# Mutating a minibinder against a Claviceps AA1-like protein

The target was an AA1-like domain-containing protein from Claviceps.

Target sequence: MKASTILSLVGAALVSAAPAVDNTPREKIRELCHITDFFLQKTGEQVTHLSFKLSGRDAQDLLCSADNLPLPYDHKGFVCGDSKYRFGLRPGTEGAEYGLMIAHELGDAFGWWGVGNVPTNCHTAGTGINDVACGQAMNATVGLAW

Starting binder sequence: MVRVEEYEEFYIVRIEVEDEDGNPVTYSFQVFKREDPNYPVWPVFLWKLGNGEWLFYEGEIEAETLEELIEELKKLVQ

This is the structural model for those sequences.
């Protein structure tokens, strides 16, 4: 039997000062997708490149990418490789510039889906003053529900 | 034409219309069953068109019954 249980005896009373507001219906989320390596390039309003890696129930570091997204971009969907995961770029909320719609197709035209922000740092880049590149600034997740 | 399939947690509603050239186009909606049947708001997700194009529209539609919801969906695809 391992003797590691002694370290767990320090009480959690030191963290009782901040109440948690739990407005998330956790029972409804069926899959949590982790987004890494989010990278976006744009010229003016045109998103010329988008890529990220997706890890979820049926994927680990799955490459998802699209080039020259239509305007407006916020209703089109793309396939991640040859998988059942689909994605779309969305305007962000709560101060984020971008979000992702992730959809996991479980049968013909049905499954579960969700939207989540991807915090980014954006900088002028490339050869034109309107050229911008955005990298992922922090951890991002998208919860999928029916 | 409207076709409806029922699953445990949702319906699939397929609505066929004609485009500007007279060609058939099918909209496939996933319509989620409400936990409270007296709450008149339905979560809806459009997955794709019958031509294989992925279009994602997510939203909520106000309707008292599934029949009323289908009529609202018909208006959206017109």
């Amino acid at each position: 039997m391992k003797a590691s249980t002694i370290l767990s005896l320090v009480g959690a009373a030191l963290v009782s000062a901040a109440p948690a507001v739990d407005n998330t219906p956790r029972e409804k989320i069926r899959e949590l997708c982790h987004i890494t390596d989010f990278f976006l390039q744009k010229t003016g309003e045109q998103v010329t490149h988008l890529s990220f890696k997706l890890s979820g129930r049926d994927a680990q570091d799955l490459l998802c990418s699209a080039d020259n997204l239509p305007l407006p971009y916020d209703h089109k969907g793309f396939v991640c490789g040859d998988s059942k995961y689909r994605f779309g770029l969305r305007p962000g909320t709560e101060g984020a510039e971008y979000g992702l719609m992730i959809a996991h197709e479980l049968g013909d035209a049905f499954g579960w889906w969700g939207v989540g922000n991807v915090p980014t740092n954006c900088h002028t880049a490339g050869t034109g003053i309107n050229d911008v590149a955005c990298g992922q600034a922090m951890n991002a997740t998208v919860g999928l529900a029916w | 034409m409207v076709r409806v399939e029922e699953y445990e947690e949702f319906y699939i509603v397929r609505i066929e219309v004609e485009d500007e050239d007279g060609n058939p186009v099918t909209y496939s909606f996933q319509v989620f069953k409400r936990e409270d049947p007296n709450y008149p708001v339905w979560p809806v997700f459009l997955w794709k068109l019958g031509n294989g194009e992925w279009l994602f529209y997510e939203g909520e539609i106000e309707a008292e019954t599934l029949e009323e919801l289908i009529e609202e969906l018909k208006k959206l695809v017109q």

All structures and outcomes here were computed, not measured, with each predicted complex judged at its interface.

## 1. Leu55→Ala

Leu55, on the binder's fifth strand, rested against the target's Lys76. Trimming it to alanine was predicted to weaken binding relative to the starting design. The variant could not be placed reliably on the target, so its contacts were unknown; a methyl group may have been too short to reach the lysine.

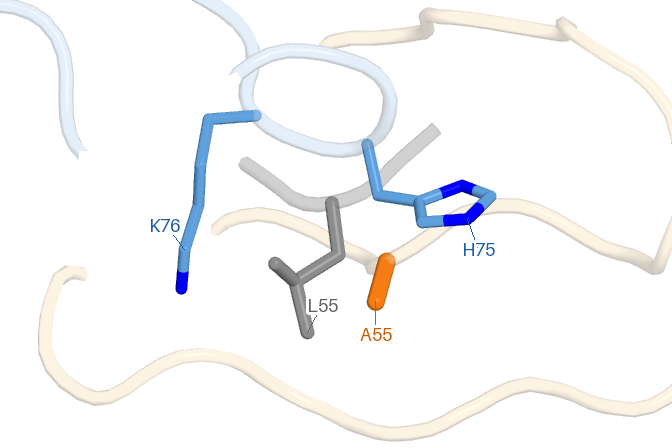
Leu55→Ala overlaid on the earlier pose near target His75 and Lys76, with the old side chain gray, the new one orange and target residues blue. Dashes in these pictures mark polar contacts in a single prediction; the description keeps to bonds found in a majority of the models.

## 2. Phe32→Pro

On the binder's third strand, Phe32 lay against the target's Trp113 and Trp146. Proline brought a large predicted gain, and this variant became the running best. Pro32 touched both tryptophans, while the binder shifted and gained contacts from its Ile12, Tyr27 and Gln30 to target Ala109, Ile6 and Trp113, respectively. The smaller ring may have allowed a closer fit elsewhere.

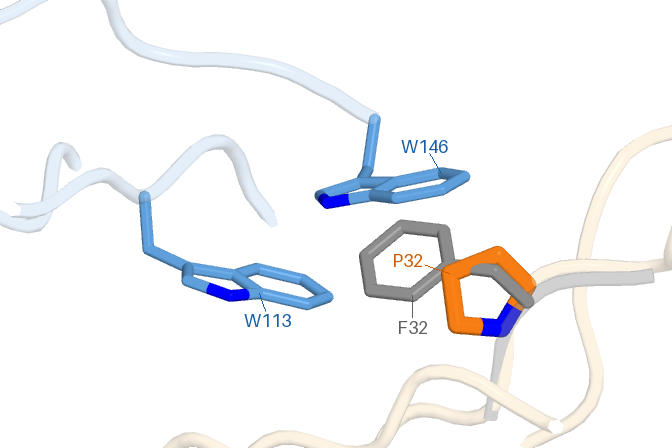
Phe32→Pro beside target Trp113 and Trp146.

## 3. Trp47→Ser

Trp47, on the binder's fourth strand, spread across target Ala103 to Glu105 and Ala109 to Trp112. The serine variant scored below the running best. Ser47 hydrogen-bonded to the backbone of target Ala109 in a shifted pose, but a small polar group probably could not replace the indole's broad packing surface.

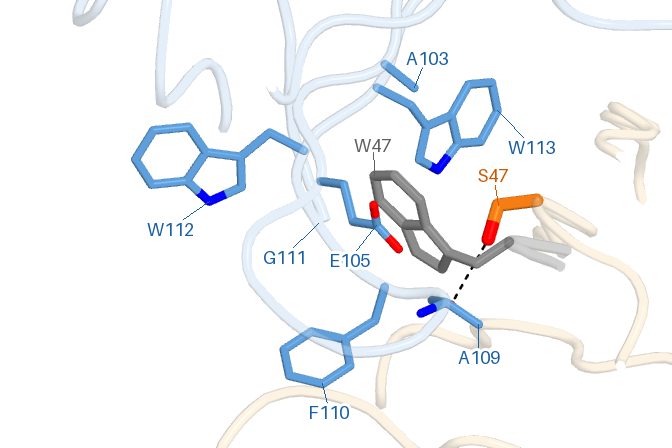
Trp47→Ser with target Ala103, Glu105 and Ala109 to Trp113.

## 4. Glu58→Asn

The binder's fifth-strand Glu58 formed a salt bridge with target Arg90 and touched Met101 and Val115. Asparagine made a poorer predicted binder. In an altered pose, Asn58 met target Met101 and Trp113 but neither Arg90 nor Val115, suggesting that the site suited glutamate's combination of length and charge.

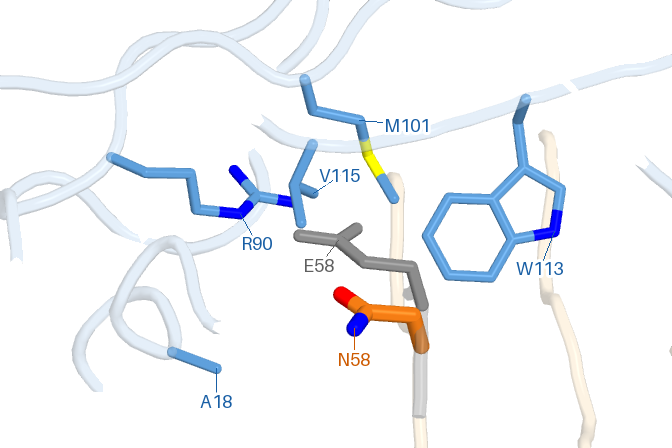
Glu58→Asn among target Arg90, Met101, Trp113 and Val115.

## 5. Ile12→Trp

Ile12, on the binder's second strand, contacted target Ala109 and Phe110. The mutation to tryptophan gave a predicted loss. Trp12 retained only Phe110, and the nearby salt bridge from binder Arg14 to target Asp108 disappeared. The bulky ring may have crowded this stretch of the target.

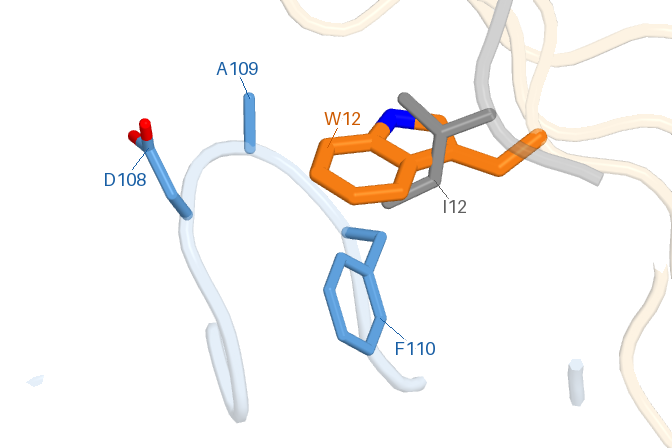
Ile12→Trp beside target Asp108, Ala109 and Phe110.

## 6. Pro43→Phe

Pro43, on the binder's fourth strand, had no consistent contact with the target. Phenylalanine scored above the running best and was carried forward with Pro32. The binder repositioned, with Phe43 against target Pro25 and Arg26. Its ring probably supplied a nonpolar face for this loop's proline and the hydrocarbon stem of its arginine.

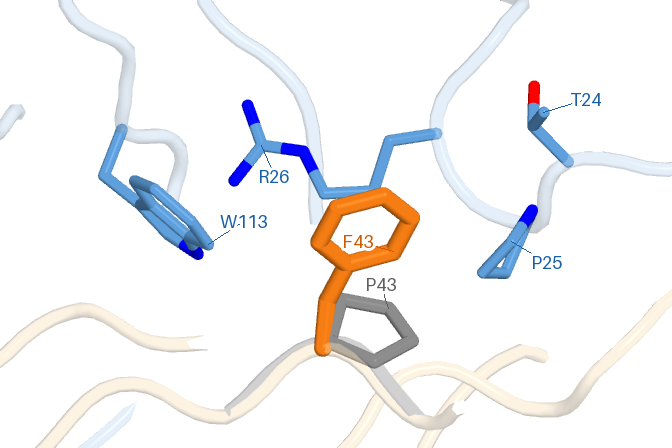
Pro43→Phe with target Thr24, Pro25, Arg26 and Trp113.

## 7. Glu58→Val

In the running best, binder Glu58 paired with target Arg90 and leaned on Trp113 and Val115. Valine caused a large predicted loss. The pose changed, and Val58 only grazed target Ala13 and Leu14. A short, nonpolar side chain apparently offered neither the reach nor the charge for the original site.

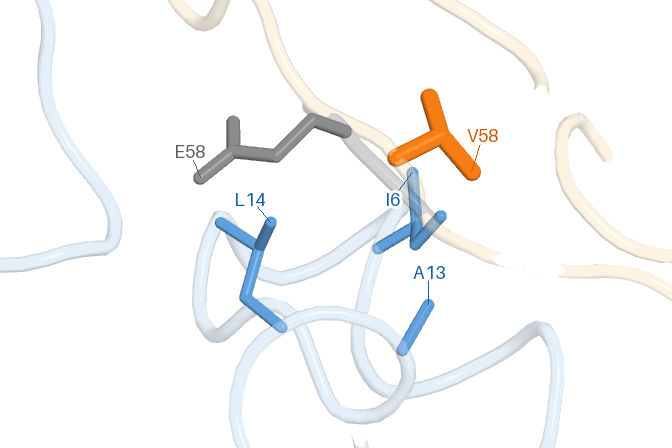
Glu58→Val with target Ile6, Ala13 and Leu14.

## 8. Phe43→Tyr

The binder's Phe43 sat against Pro25 and Arg26 in the target loop. Adding a hydroxyl to make tyrosine was predicted to weaken binding. The binder moved, and Tyr43 contacted target Arg26 and Trp113 but left Pro25. The polar tip may have kept the ring from settling on the proline.

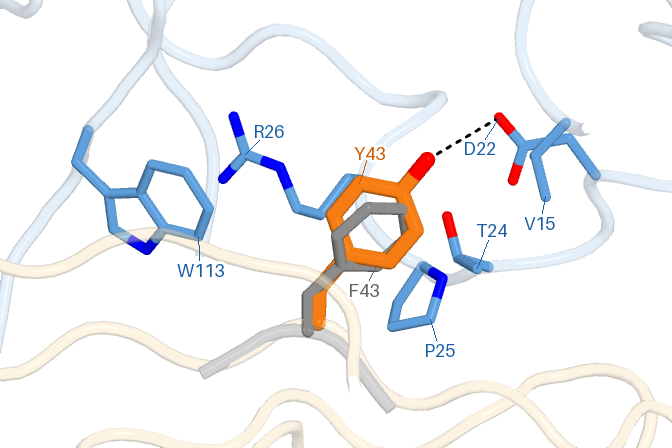
Phe43→Tyr near target Pro25, Arg26 and Trp113.

## 9. Phe43→His

Histidine was next to replace the binder's phenyl ring beside target Pro25 and Arg26. This variant scored far below the running best. In a shifted pose, His43 lost both loop residues and merely brushed target Trp113. A smaller, more polar ring seemed a poor match for the loop's hydrocarbon surface.

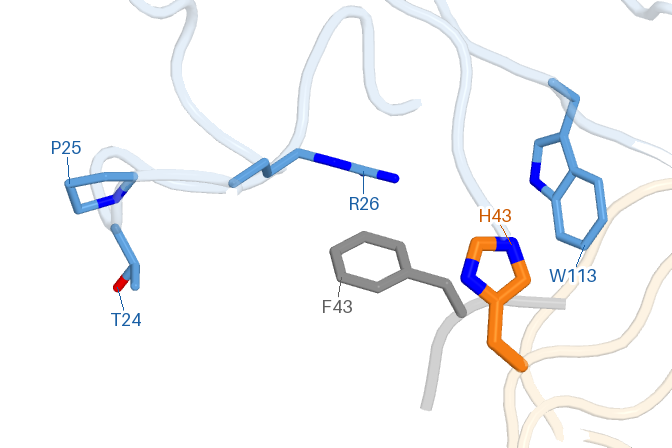
Phe43→His near target Thr24, Pro25, Arg26 and Trp113.

## 10. Gln30→Phe

Gln30, on the binder's third strand, lay against target Phe110 and hydrogen-bonded to the backbone of Gly111. Phenylalanine made a much poorer predicted binder. No dependable pose emerged to explain why, though a phenyl ring cannot supply the amide's hydrogen bond and may have been too bulky.

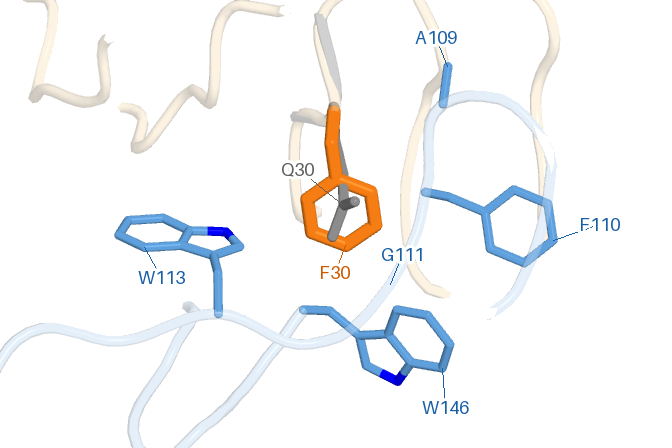
Gln30→Phe overlaid on the earlier pose near target Phe110, Gly111 and Trp113.

## 11. Phe56→Val

On the binder's fifth strand, Phe56 shared a backbone-to-backbone hydrogen bond with target His75 and touched Gly77, Arg86 and Met101. Valine produced a predicted loss. As the binder shifted, Val56 met only target Lys76 and Gly77, without the hydrogen bond. The short, branched side chain probably could not span the site and hold the strand in place.

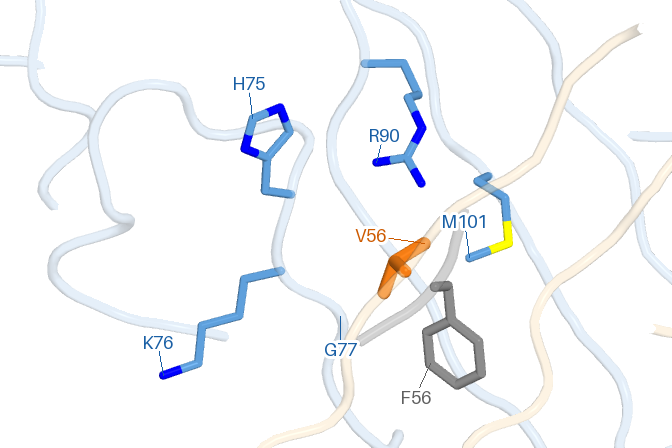
Phe56→Val with target His75, Lys76, Gly77 and Met101.

## 12. Glu58→Asp

This mutation kept the charge of binder Glu58 but shortened the side chain that reached target Arg90, Trp113 and Val115. It was predicted to weaken binding greatly. Asp58 preserved the Arg90 salt bridge yet exchanged the other contacts for target Met101, and binder Phe43 lost target Arg26 as the pose shifted. Charge alone was evidently insufficient; pairing through a shorter side chain may have pulled the binder out of position.

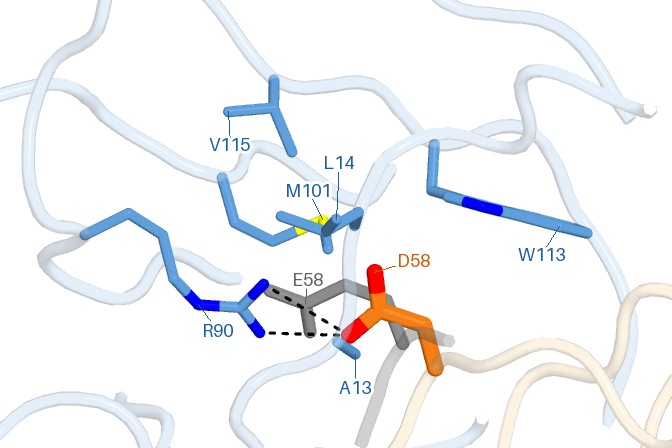
Glu58→Asp among target Arg90, Met101, Trp113 and Val115.

## 13. Phe56→Met

Binder Phe56, which engaged target His75, Gly77, Arg86 and Met101, was changed to methionine. The variant scored about level with the running best, and phenylalanine stayed. Met56 preserved all those contacts and showed a backbone hydrogen bond to target Arg90. Nonpolar reach therefore seemed to matter more here than aromaticity.

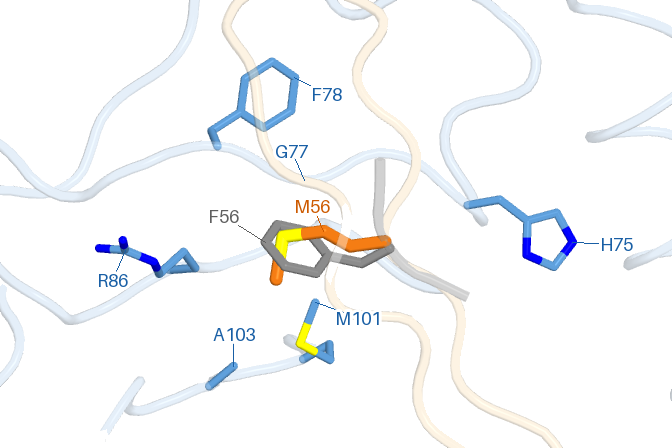
Phe56→Met with target His75, Gly77, Arg86 and Met101.

## 14. Arg34→Lys

Arg34 lay in a binder loop and made no lasting contact with the target. Lysine gave a better predicted binder and was kept. Lys34 only skimmed target Pro25, while binder Trp54 and Tyr57 gained contacts with target Glu105 and His75, respectively. The benefit may have been indirect, since the lysine's own contact did little to explain it.

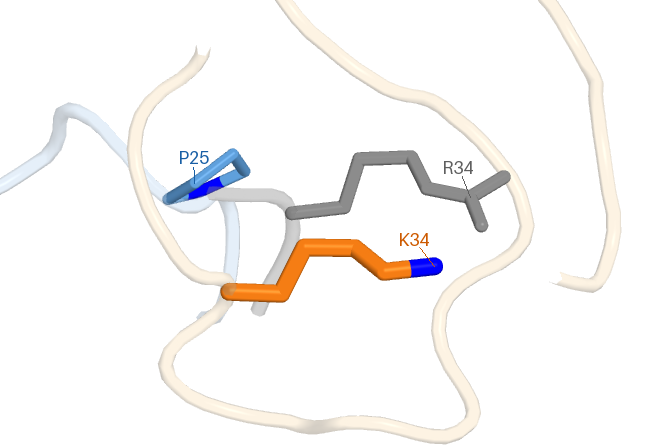
Arg34→Lys near target Pro25.

## 15. Tyr39→Val

The binder's loop residue Tyr39 covered target Val21, Thr24 and Pro25. With valine, the design scored below the running best. Val39 touched only target Asn23, and new contacts from binder Tyr57 and Leu76 apparently did not compensate. The broad ring was probably better suited to lying along this target loop.

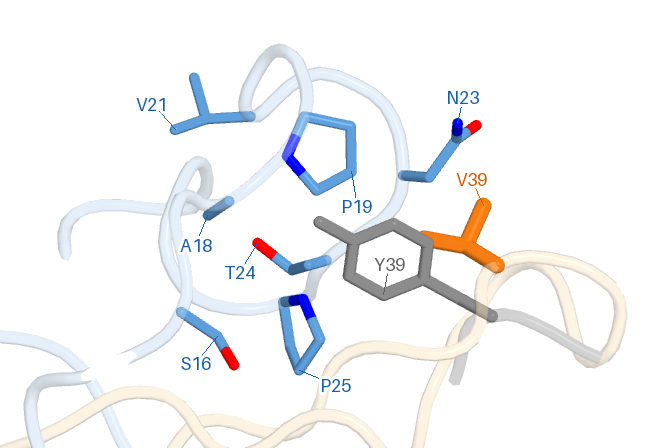
Tyr39→Val beside target Val21, Asn23, Thr24 and Pro25.

## 16. Phe45→Ile

Phe45, on the binder's fourth strand, occupied a hydrophobic patch formed by target Met101, Ala103 and Trp113. Isoleucine led to a large predicted loss. Ile45 reached only Trp113, and the displaced binder lost both Phe43's loop contacts and the backbone hydrogen bond from its Trp54 to target Gly77. The patch seemed to need a broad, flat side chain as well as a nonpolar one.

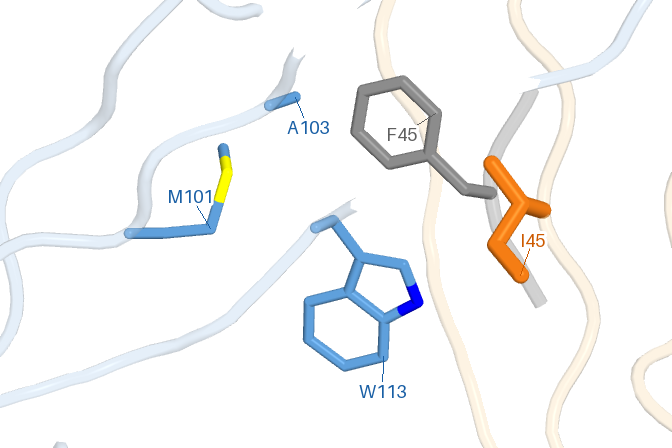
Phe45→Ile with target Met101, Ala103 and Trp113.

## The resulting design

The overall best combined Phe32→Pro, Pro43→Phe and Arg34→Lys. It scored far above the starting design, and its interface was predicted with confidence.

Final binder sequence: MVRVEEYEEFYIVRIEVEDEDGNPVTYSFQVPKKEDPNYPVWFVFLWKLGNGEWLFYEGEIEAETLEELIEELKKLVQ

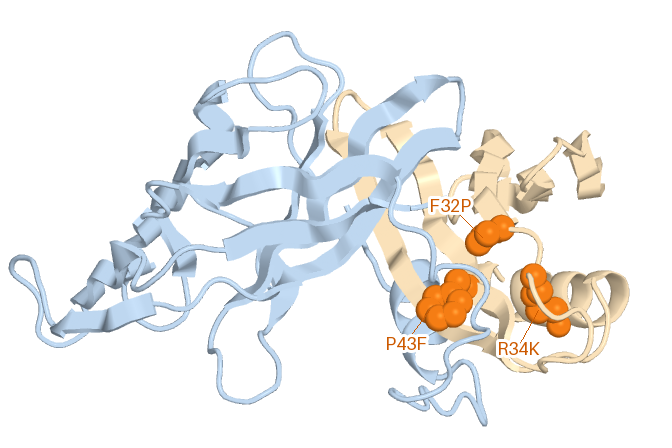
The final complex, with the target pale blue, the binder pale orange and the mutated side chains Pro32, Lys34 and Phe43 as orange spheres.

## What this target wants from a binder

The predictions favored broad aromatic side chains on the binder: Phe45 on the target's Met101, Ala103 and Trp113 patch, Trp47 across target Ala103, Glu105 and Ala109 to Gly111, and Tyr39 and Phe43 along the target loop around Pro25. Binder position 56 called for a long nonpolar side chain, either phenylalanine or methionine, with its backbone bonded to target His75.

Among the binder's polar residues, they favored Glu58, which reached both target Arg90 and Val115, and Gln30, which bonded to the backbone of target Gly111. Compact residues did better at binder positions 32 (proline) and 12 (isoleucine), and lysine was preferred to arginine at 34 for unclear reasons.

The predictions argued against trimming the binder's packing residues at 39, 45, 47, 55 or 56 to short side chains, placing bulky rings at 12 or 30, using a more polar ring at 43, and shortening Glu58 even with its charge intact.